# Interface mutations in a minibinder against a Haloarcula ASCH domain-containing protein

## The starting design

The starting design is a 67-residue minibinder, modelled with its first and third helices lying against an ASCH domain-containing protein from Haloarcula. All structures and binding outcomes here are computed, and none comes from an experiment.

Target sequence: MEHTDSTMDSDPTDIKSLAISATDLVAAIEAAADGSETVLRVTPPFSGRMRARLHVVQPDDDDGPILIEPGSLLATDAPSYPTPDDTADELRDADDETYSVERHRTYHEQRLAEWRESLPDHVVDSTTLTDTEHDVTVSLLGP

Starting binder sequence: SEEDEEELLKAKEKIFLKQLKKFAKEMKKRGFSEKKIEKIAKEAEKEAKKTGDFFLILLLIDIKYAQ

Folding the sequences together gives this model.
Amino acid sequence: MEHTDSTMDSDPTDIKSLAISATDLVAAIEAAADGSETVLRVTPPFSGRMRARLHVVQPDDDDGPILIEPGSLLATDAPSYPTPDDTADELRDADDETYSVERHRTYHEQRLAEWRESLPDHVVDSTTLTDTEHDVTVSLLGP
Amino acid sequence: SEEDEEELLKAKEKIFLKQLKKFAKEMKKRGFSEKKIEKIAKEAEKEAKKTGDFFLILLLIDIKYAQ
Repeated sequence: MEHTDSTMDSDPTDIKSLAISATDLVAAIEAAADGSETVLRVTPPFSGRMRARLHVVQPDDDDGPILIEPGSLLATDAPSYPTPDDTADELRDADDETYSVERHRTYHEQRLAEWRESLPDHVVDSTTLTDTEHDVTVSLLGP
Repeated sequence: SEEDEEELLKAKEKIFLKQLKKFAKEMKKRGFSEKKIEKIAKEAEKEAKKTGDFFLILLLIDIKYAQ
């Protein structure tokens, strides 16, 4: 019978790089902004190249996976998530039309699309894994 | 991959449904009837599944009804 030491397969220092899809990252930021407890998760066994994926935090989650706060992957100059209050203010500051819910919805959709397109350009090159002193490189996967 | 996309979509739908429950509680607190709340939620779910953009639909219902 093999006595596997899951610590050897669960050592975060084995990780050298994280691959993350832009769609997972954008979705994780959106979910967090909407008040959901979402993270990016790296599931053992760990190796040099690992994939981080959007995960909705559960009460019964295992404590083996590495959890990454999505905002920690963004550069400090990353564009802010546009809230309905933000886009309402922007629309009201425009000086040639009256506010309406219909116009607000259309404008917000446009601003959200712009934010989604720009966000991946502001992903950091490396990050420190949560609760460690271990740095890993960060790579974006194509769509 | 196709499996990765399905997994992400399931996660988005799970978040969407949780947020719809929060929306329903808020609207009930504001005096909306349960029948009207159910209709709004059902239409939102239908539209979100049709478009695949669950988070946009949440924002749009917030703009329309949470004012």

Binder helix 1 runs from target Arg51 and Arg53, across a nonpolar patch, to target Asp34 and Ser36. Helix 3 meets target Ala27, Ala31 and Pro84, along with the helical stretch from Val101 to Leu112. Each step mutates the parent sequence, the best binder so far, and is compared with it.

## Contacts along helices 1 and 3

Step 1 introduces p.Leu56Arg in helix 3, where the leucine rests against target Glu109 and Leu112. The mutation is predicted to be strongly deleterious. No reliable pose emerges, so the cause is uncertain, but this parent may depend on the leucine's nonpolar packing.

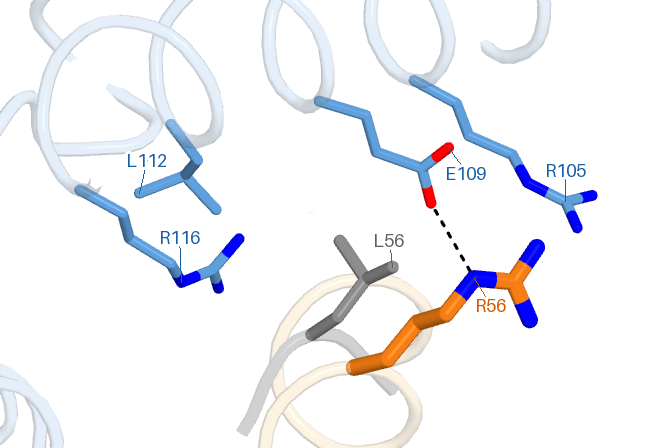
Binder p.Leu56Arg, with the old side chain gray, the new one orange, and target Arg105, Glu109, Leu112 and Arg116 blue. Each close-up shows one of several predicted models, with close polar atoms joined by dashes; the text follows the consensus of the predictions, so the two can differ.

In step 2, p.Gln19Met replaces a helix 1 glutamine that touches target Asp34 and hydrogen-bonds to Ser36. The modelled interaction gets much weaker, and the binder cannot be placed with confidence. Methionine lacks the amide, which probably suits this polar edge of the site.

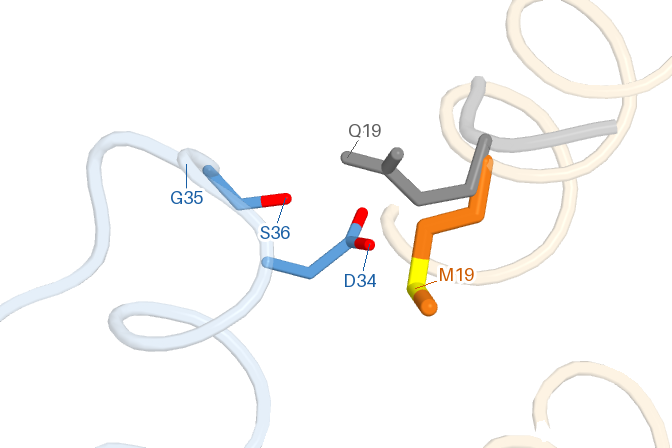
Binder p.Gln19Met beside target Asp34, Gly35 and Ser36.

Step 3 pairs p.Gln19Met with p.Leu8Glu, at a helix 1 leucine lying against target Thr23, Asp24 and Leu54. The pair is computed to be highly unfavorable and gives no dependable pose. A carboxylate near Asp24 could be repelled, but p.Gln19Met alone already causes a large loss.

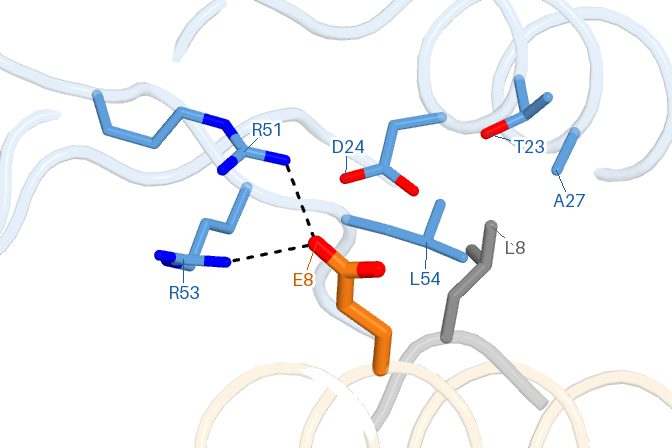
Binder p.Leu8Glu among target Thr23, Asp24, Arg53 and Leu54.

Step 4, p.Leu56Val, returns to the leucine that contacts target Glu109 and Leu112. Predicted binding falls sharply, leaving the placement unresolved. Valine is nonpolar but shorter and less suited to a helix, so reach or helix stability may matter here.

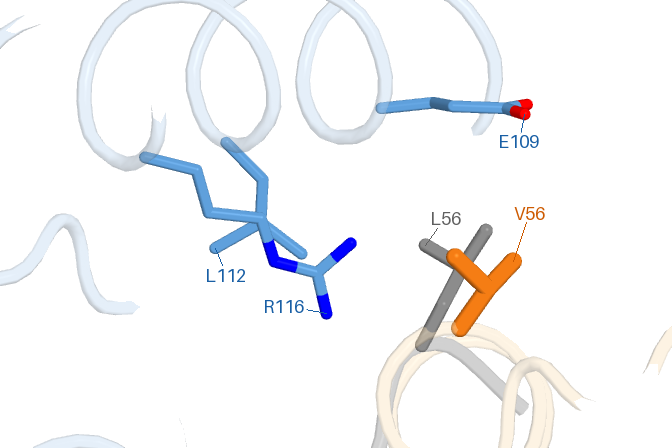
Binder p.Leu56Val, overlaid on the parent pose, with target Glu109, Leu112 and Arg116.

Step 5 makes p.Leu59Tyr in helix 3, where the leucine sits among target Pro84, His108 and Leu112. The effect is predicted to be severely deleterious. No trustworthy pose results, and the phenol ring is plausibly too large for this space.

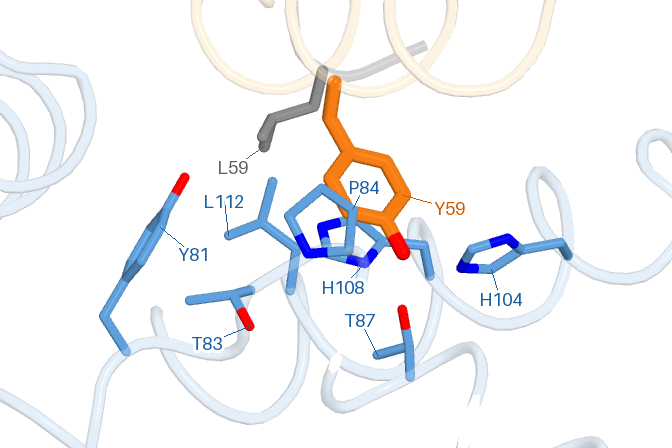
Binder p.Leu59Tyr, overlaid on the parent pose, near target Pro84, His104, His108 and Leu112.

Step 6 combines p.Ile63His and p.Gln67Val. Binder Ile63 nestles against target Pro84, His104, Arg105 and His108, while the terminal Gln67 has no lasting contact. The modelled interaction becomes far weaker, with no settled pose. Placing a polar ring in the isoleucine's packing site is the likelier cause, although neither mutation is tested alone.

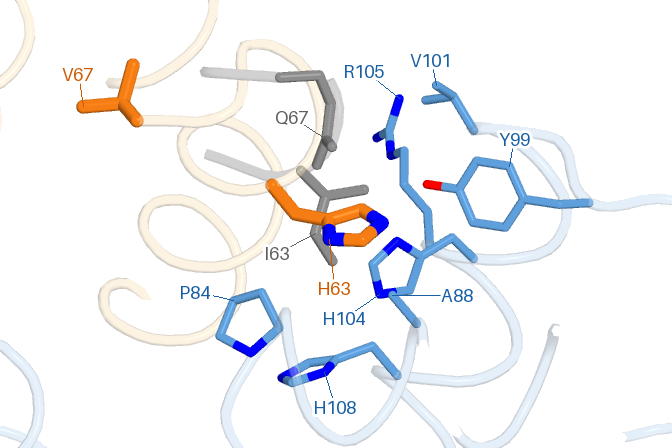
Binder p.Ile63His and p.Gln67Val, overlaid on the parent pose, with target Pro84, His104, Arg105 and His108.

In step 7, p.Ile15Phe enlarges a helix 1 residue that touches target Ala31 and Val56. It is computed to be very unfavorable, and the binder's position becomes uncertain. This nonpolar patch may have too little room for an aromatic ring.

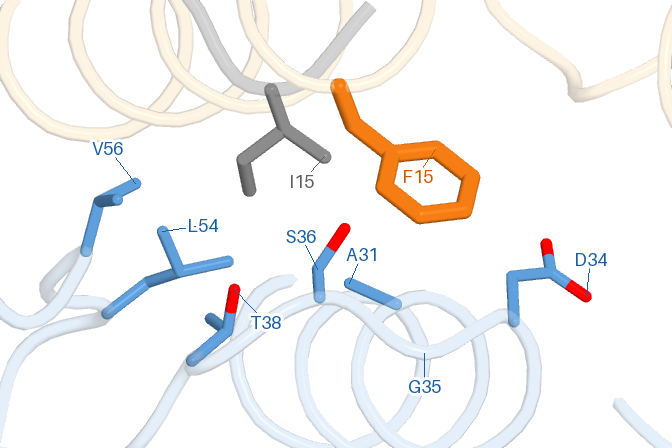
Binder p.Ile15Phe near target Ala31, Thr38, Leu54 and Val56.

## Around the target's arginines

Step 8, p.Asp53Glu, lengthens a binder loop residue that forms a salt bridge with target Arg116. The modelled interaction gets weaker. The bridge survives and binder Leu58 gains contact with target Asp34, but binder Leu59 and Ile63 lose target His108 and Arg105, respectively. The extra methylene may nudge helix 3 out of its seat.

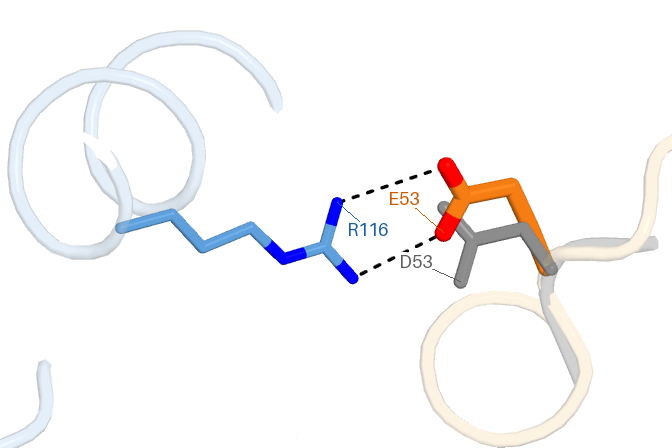
Binder p.Asp53Glu with target Arg116.

Step 9 makes p.Lys64Met in helix 3, where the lysine touches target Val101 and lies near the similarly charged Arg105. The mutation is predicted to be beneficial and enters the parent sequence. Met64 lies against Arg105, although binder Glu7 loses its salt bridge to target Arg53. Removing repulsion while keeping a long side chain probably explains the gain.

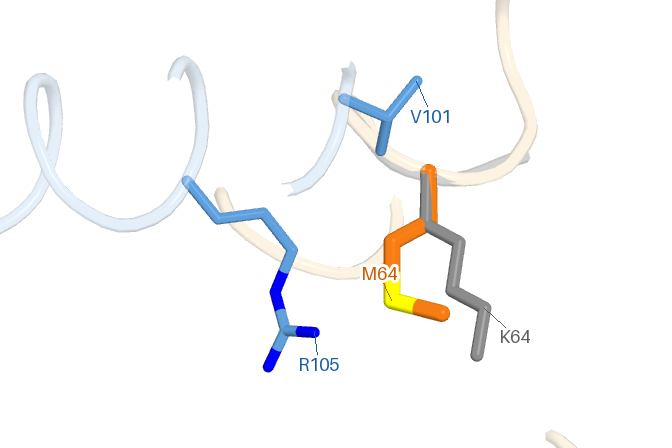
Binder p.Lys64Met with target Val101 and Arg105.

Step 10 joins p.Asp4Thr, at a helix 1 aspartate bridging target Arg51 and Arg53, with p.Ile63Tyr, at the isoleucine between target Pro84 and the His104 helix. Together they are computed to be strongly unfavorable, and no pose is reliable. Lost charge pairing, added bulk or both could be responsible.

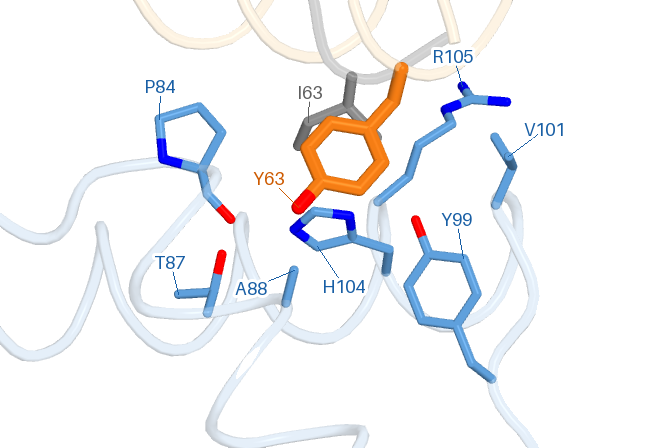
Binder p.Ile63Tyr, overlaid on the parent pose, near target Pro84, Val101, His104 and Arg105.

## The central packing and the Asp34 edge

In step 11, p.Phe55Tyr adds a hydroxyl to the helix 3 ring that covers target Ala27, Glu30 and Ala31. Predicted binding drops steeply, without a credible placement. The snug surface over the two alanines may offer the hydroxyl neither room nor a hydrogen-bond partner.

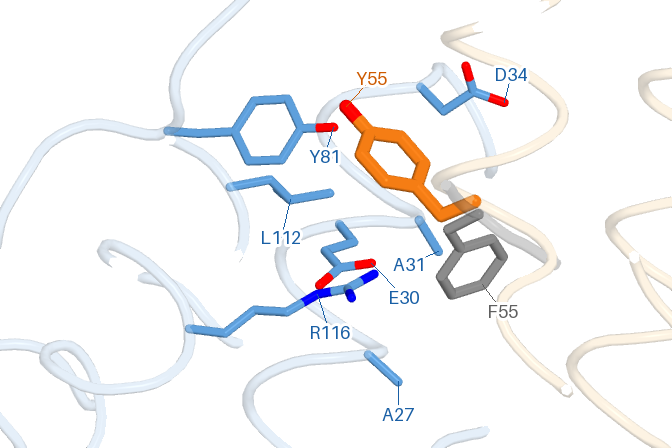
Binder p.Phe55Tyr, overlaid on the parent pose, near target Ala27, Glu30 and Ala31.

Step 12 couples p.Phe55Tyr with p.Gln19Leu, at the glutamine beside target Asp34 and Ser36. This variant is predicted to be highly deleterious and also lacks a dependable pose. The tyrosine suffices for a large loss, so the effect of the leucine cannot be separated.

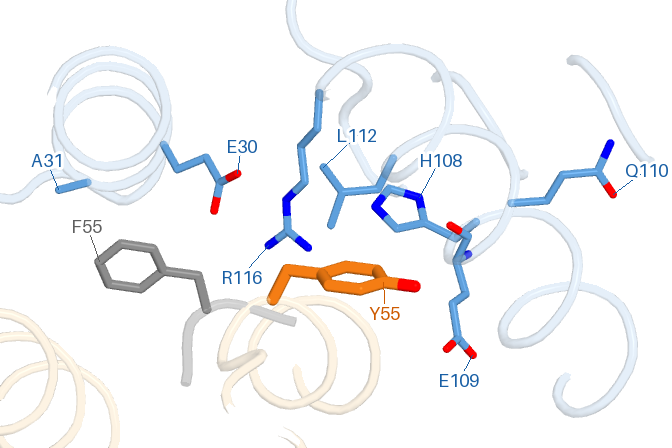
Binder p.Phe55Tyr in the double variant, overlaid on the parent pose, with target Glu30, Ala31, Leu112 and Arg116.

Step 13 applies p.Leu59Tyr, at the leucine facing target Pro84 and His108, to the parent carrying Met64. Again the modelled interaction gets much weaker. The binder adopts a different pose, in which Tyr59 touches target Pro84, Asp85 and His104 and hydrogen-bonds to Asp85. This suggests that the ring does not fit the original arrangement.

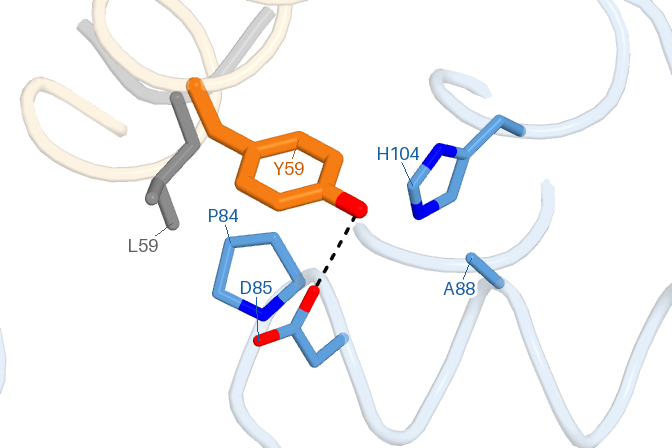
Binder p.Leu59Tyr, with the parent overlaid on the variant's pose, near target Pro84, Asp85 and His104.

Step 14 introduces p.Phe23Lys at a helix 1 position with no persistent target contact. It is computed to be favorable and is carried forward. Lys23 forms a salt bridge with target Asp34, the likely source of the gain. Binder Gln19 switches its hydrogen bond from target Ser36 to Asp34, Glu7 regains target Arg53, and Ile15 regains target Ala31, while Met64 leaves target Arg105.

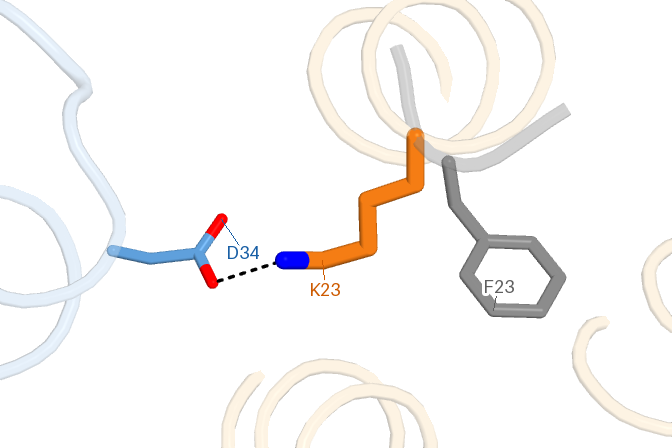
Binder p.Phe23Lys with target Asp34.

## The start of helix 1 and the face of helix 3

Step 15 combines p.Asp4Glu, at the acid paired with target Arg51 and Arg53, and p.Leu59Ala, at the leucine against target Pro84 and His108. The modelled interaction gets stronger, and both join the parent sequence. Glu4 keeps the Arg51 bridge, lies against Arg53 and makes a backbone hydrogen bond with it. Ala59 only grazes target Tyr81, Pro84 and His108. Longer reach at position 4 or less crowding at 59 could help, but neither is isolated.

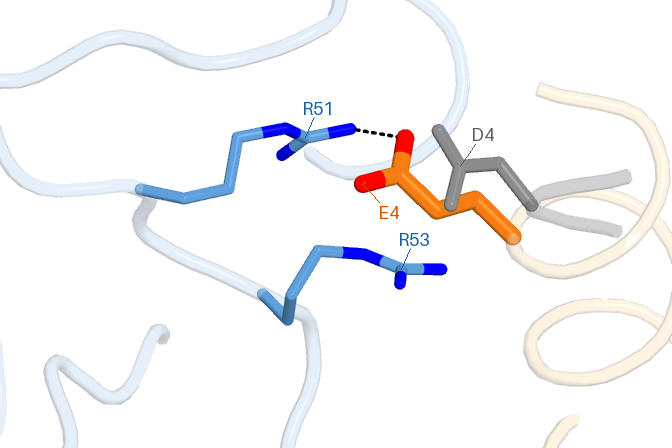
Binder p.Asp4Glu with target Arg51 and Arg53.

Step 16 makes p.Glu4Tyr and p.Ile63Ser, replacing the partner of target Arg51 and the residue against target Pro84, His104, Arg105 and His108. The pair is predicted to be severely deleterious. In a different pose, Tyr4 touches target Thr23, Arg116 and Pro143 and hydrogen-bonds to the Arg116 backbone, while Ser63 has no stable contact. Removing two anchors together probably undoes the original fit.

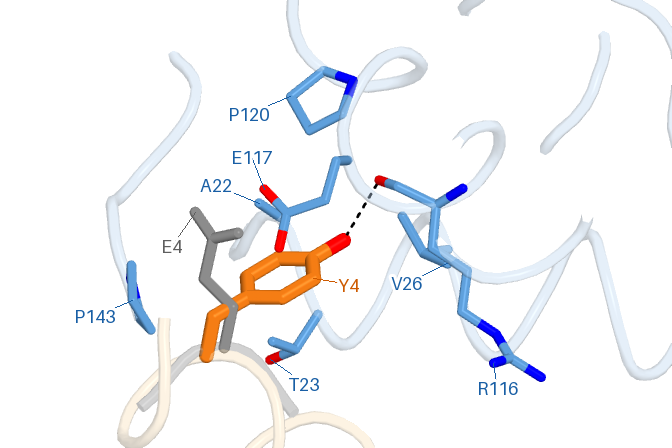
Binder p.Glu4Tyr, with the parent overlaid on the variant's pose, near target Thr23, Arg116 and Pro143.

In step 17, p.Ala59Arg and p.Ile63Glu put charges at two positions facing target Pro84 and His108. The result is computed to be highly unfavorable. The binder shifts, forming salt bridges from Arg59 to target Asp85, Glu63 to target Arg92 and Glu47 to target Arg105. However, binder Arg59 and Asp53 approach like charges on target Arg92 and Glu109, and helix 1 loses polar contacts with target Arg53 and Asp34. The new bridges apparently cannot repay these costs and the loss of the isoleucine.

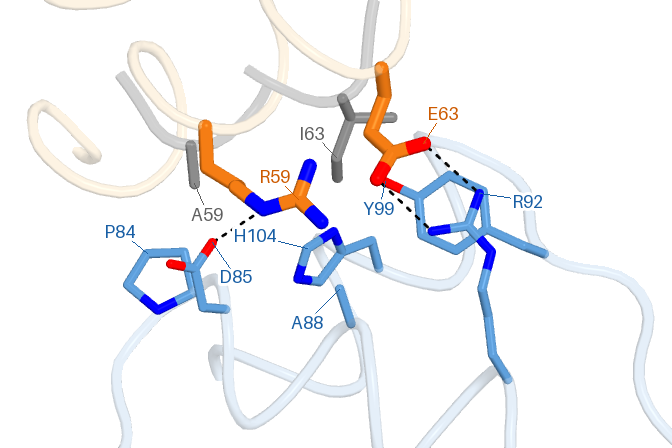
Binder p.Ala59Arg and p.Ile63Glu, with the parent overlaid on the variant's pose, near target Pro84, Asp85, Arg92 and Tyr99.

Step 18 tests p.Leu56Arg in the current parent, whose leucine still contacts target Glu109 and Leu112. Here it is predicted to be roughly neutral and is not retained. Arg56 keeps both contacts and adds a salt bridge to Glu109, which binder Leu60 now also touches. The contrast with step 1 suggests that an interface better supported elsewhere can absorb this substitution.

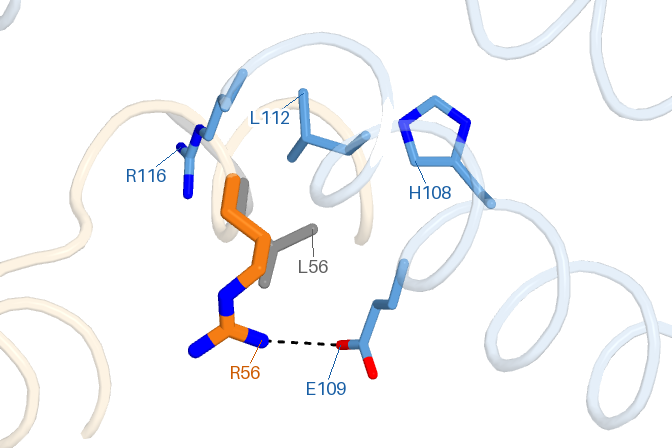
Binder p.Leu56Arg with target His108, Glu109, Leu112 and Arg116.

## The whole interface

The best design is the step 15 variant, carrying p.Asp4Glu, p.Phe23Lys, p.Leu59Ala and p.Lys64Met. It is predicted to bind far better than the start, and its interface is modelled with confidence.

Final binder sequence: SEEEEEELLKAKEKIFLKQLKKKAKEMKKRGFSEKKIEKIAKEAEKEAKKTGDFFLILALIDIMYAQ

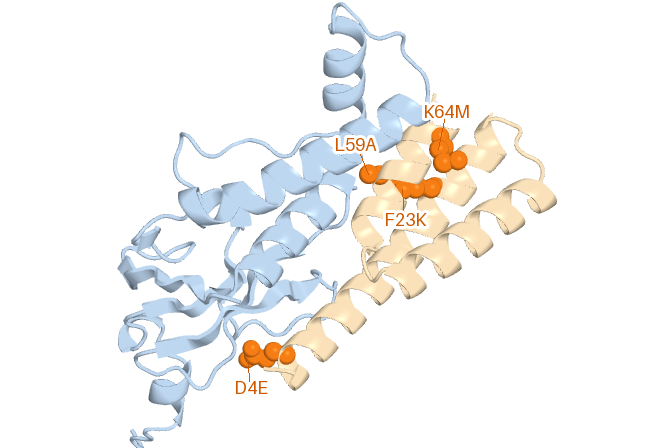
The final complex, with the target pale blue, the binder pale orange and the side chains that differ from the start as orange spheres.

The predictions favor a closely fitted nonpolar center. Binder Leu8 and Ile15 supply aliphatic packing on target Leu54 and Val56, Phe55 sets an unsubstituted ring over target Ala27 and Ala31, and Ile63 lies between target Pro84 and the His104 helix. Evidence for Leu8 and Ile63 comes only from contacts and paired mutations. Position 56 favors leucine, with arginine tolerated in the final background, while position 59 accommodates alanine or leucine.

Around that center, the predictions favor complementary polar groups: acids at binder positions 4 and 7 for target Arg51 and Arg53, aspartate at 53 for target Arg116, and glutamine at 19 with lysine at 23 for target Asp34. At position 64, near target Val101 and Arg105, uncharged methionine is preferred to lysine.

They disfavor larger aromatic side chains at binder positions 15, 55 and 59, valine at 56, methionine at 19 and glutamate at 53. Every variant replacing Ile63 also fares poorly, even one that gains new salt bridges in a shifted pose.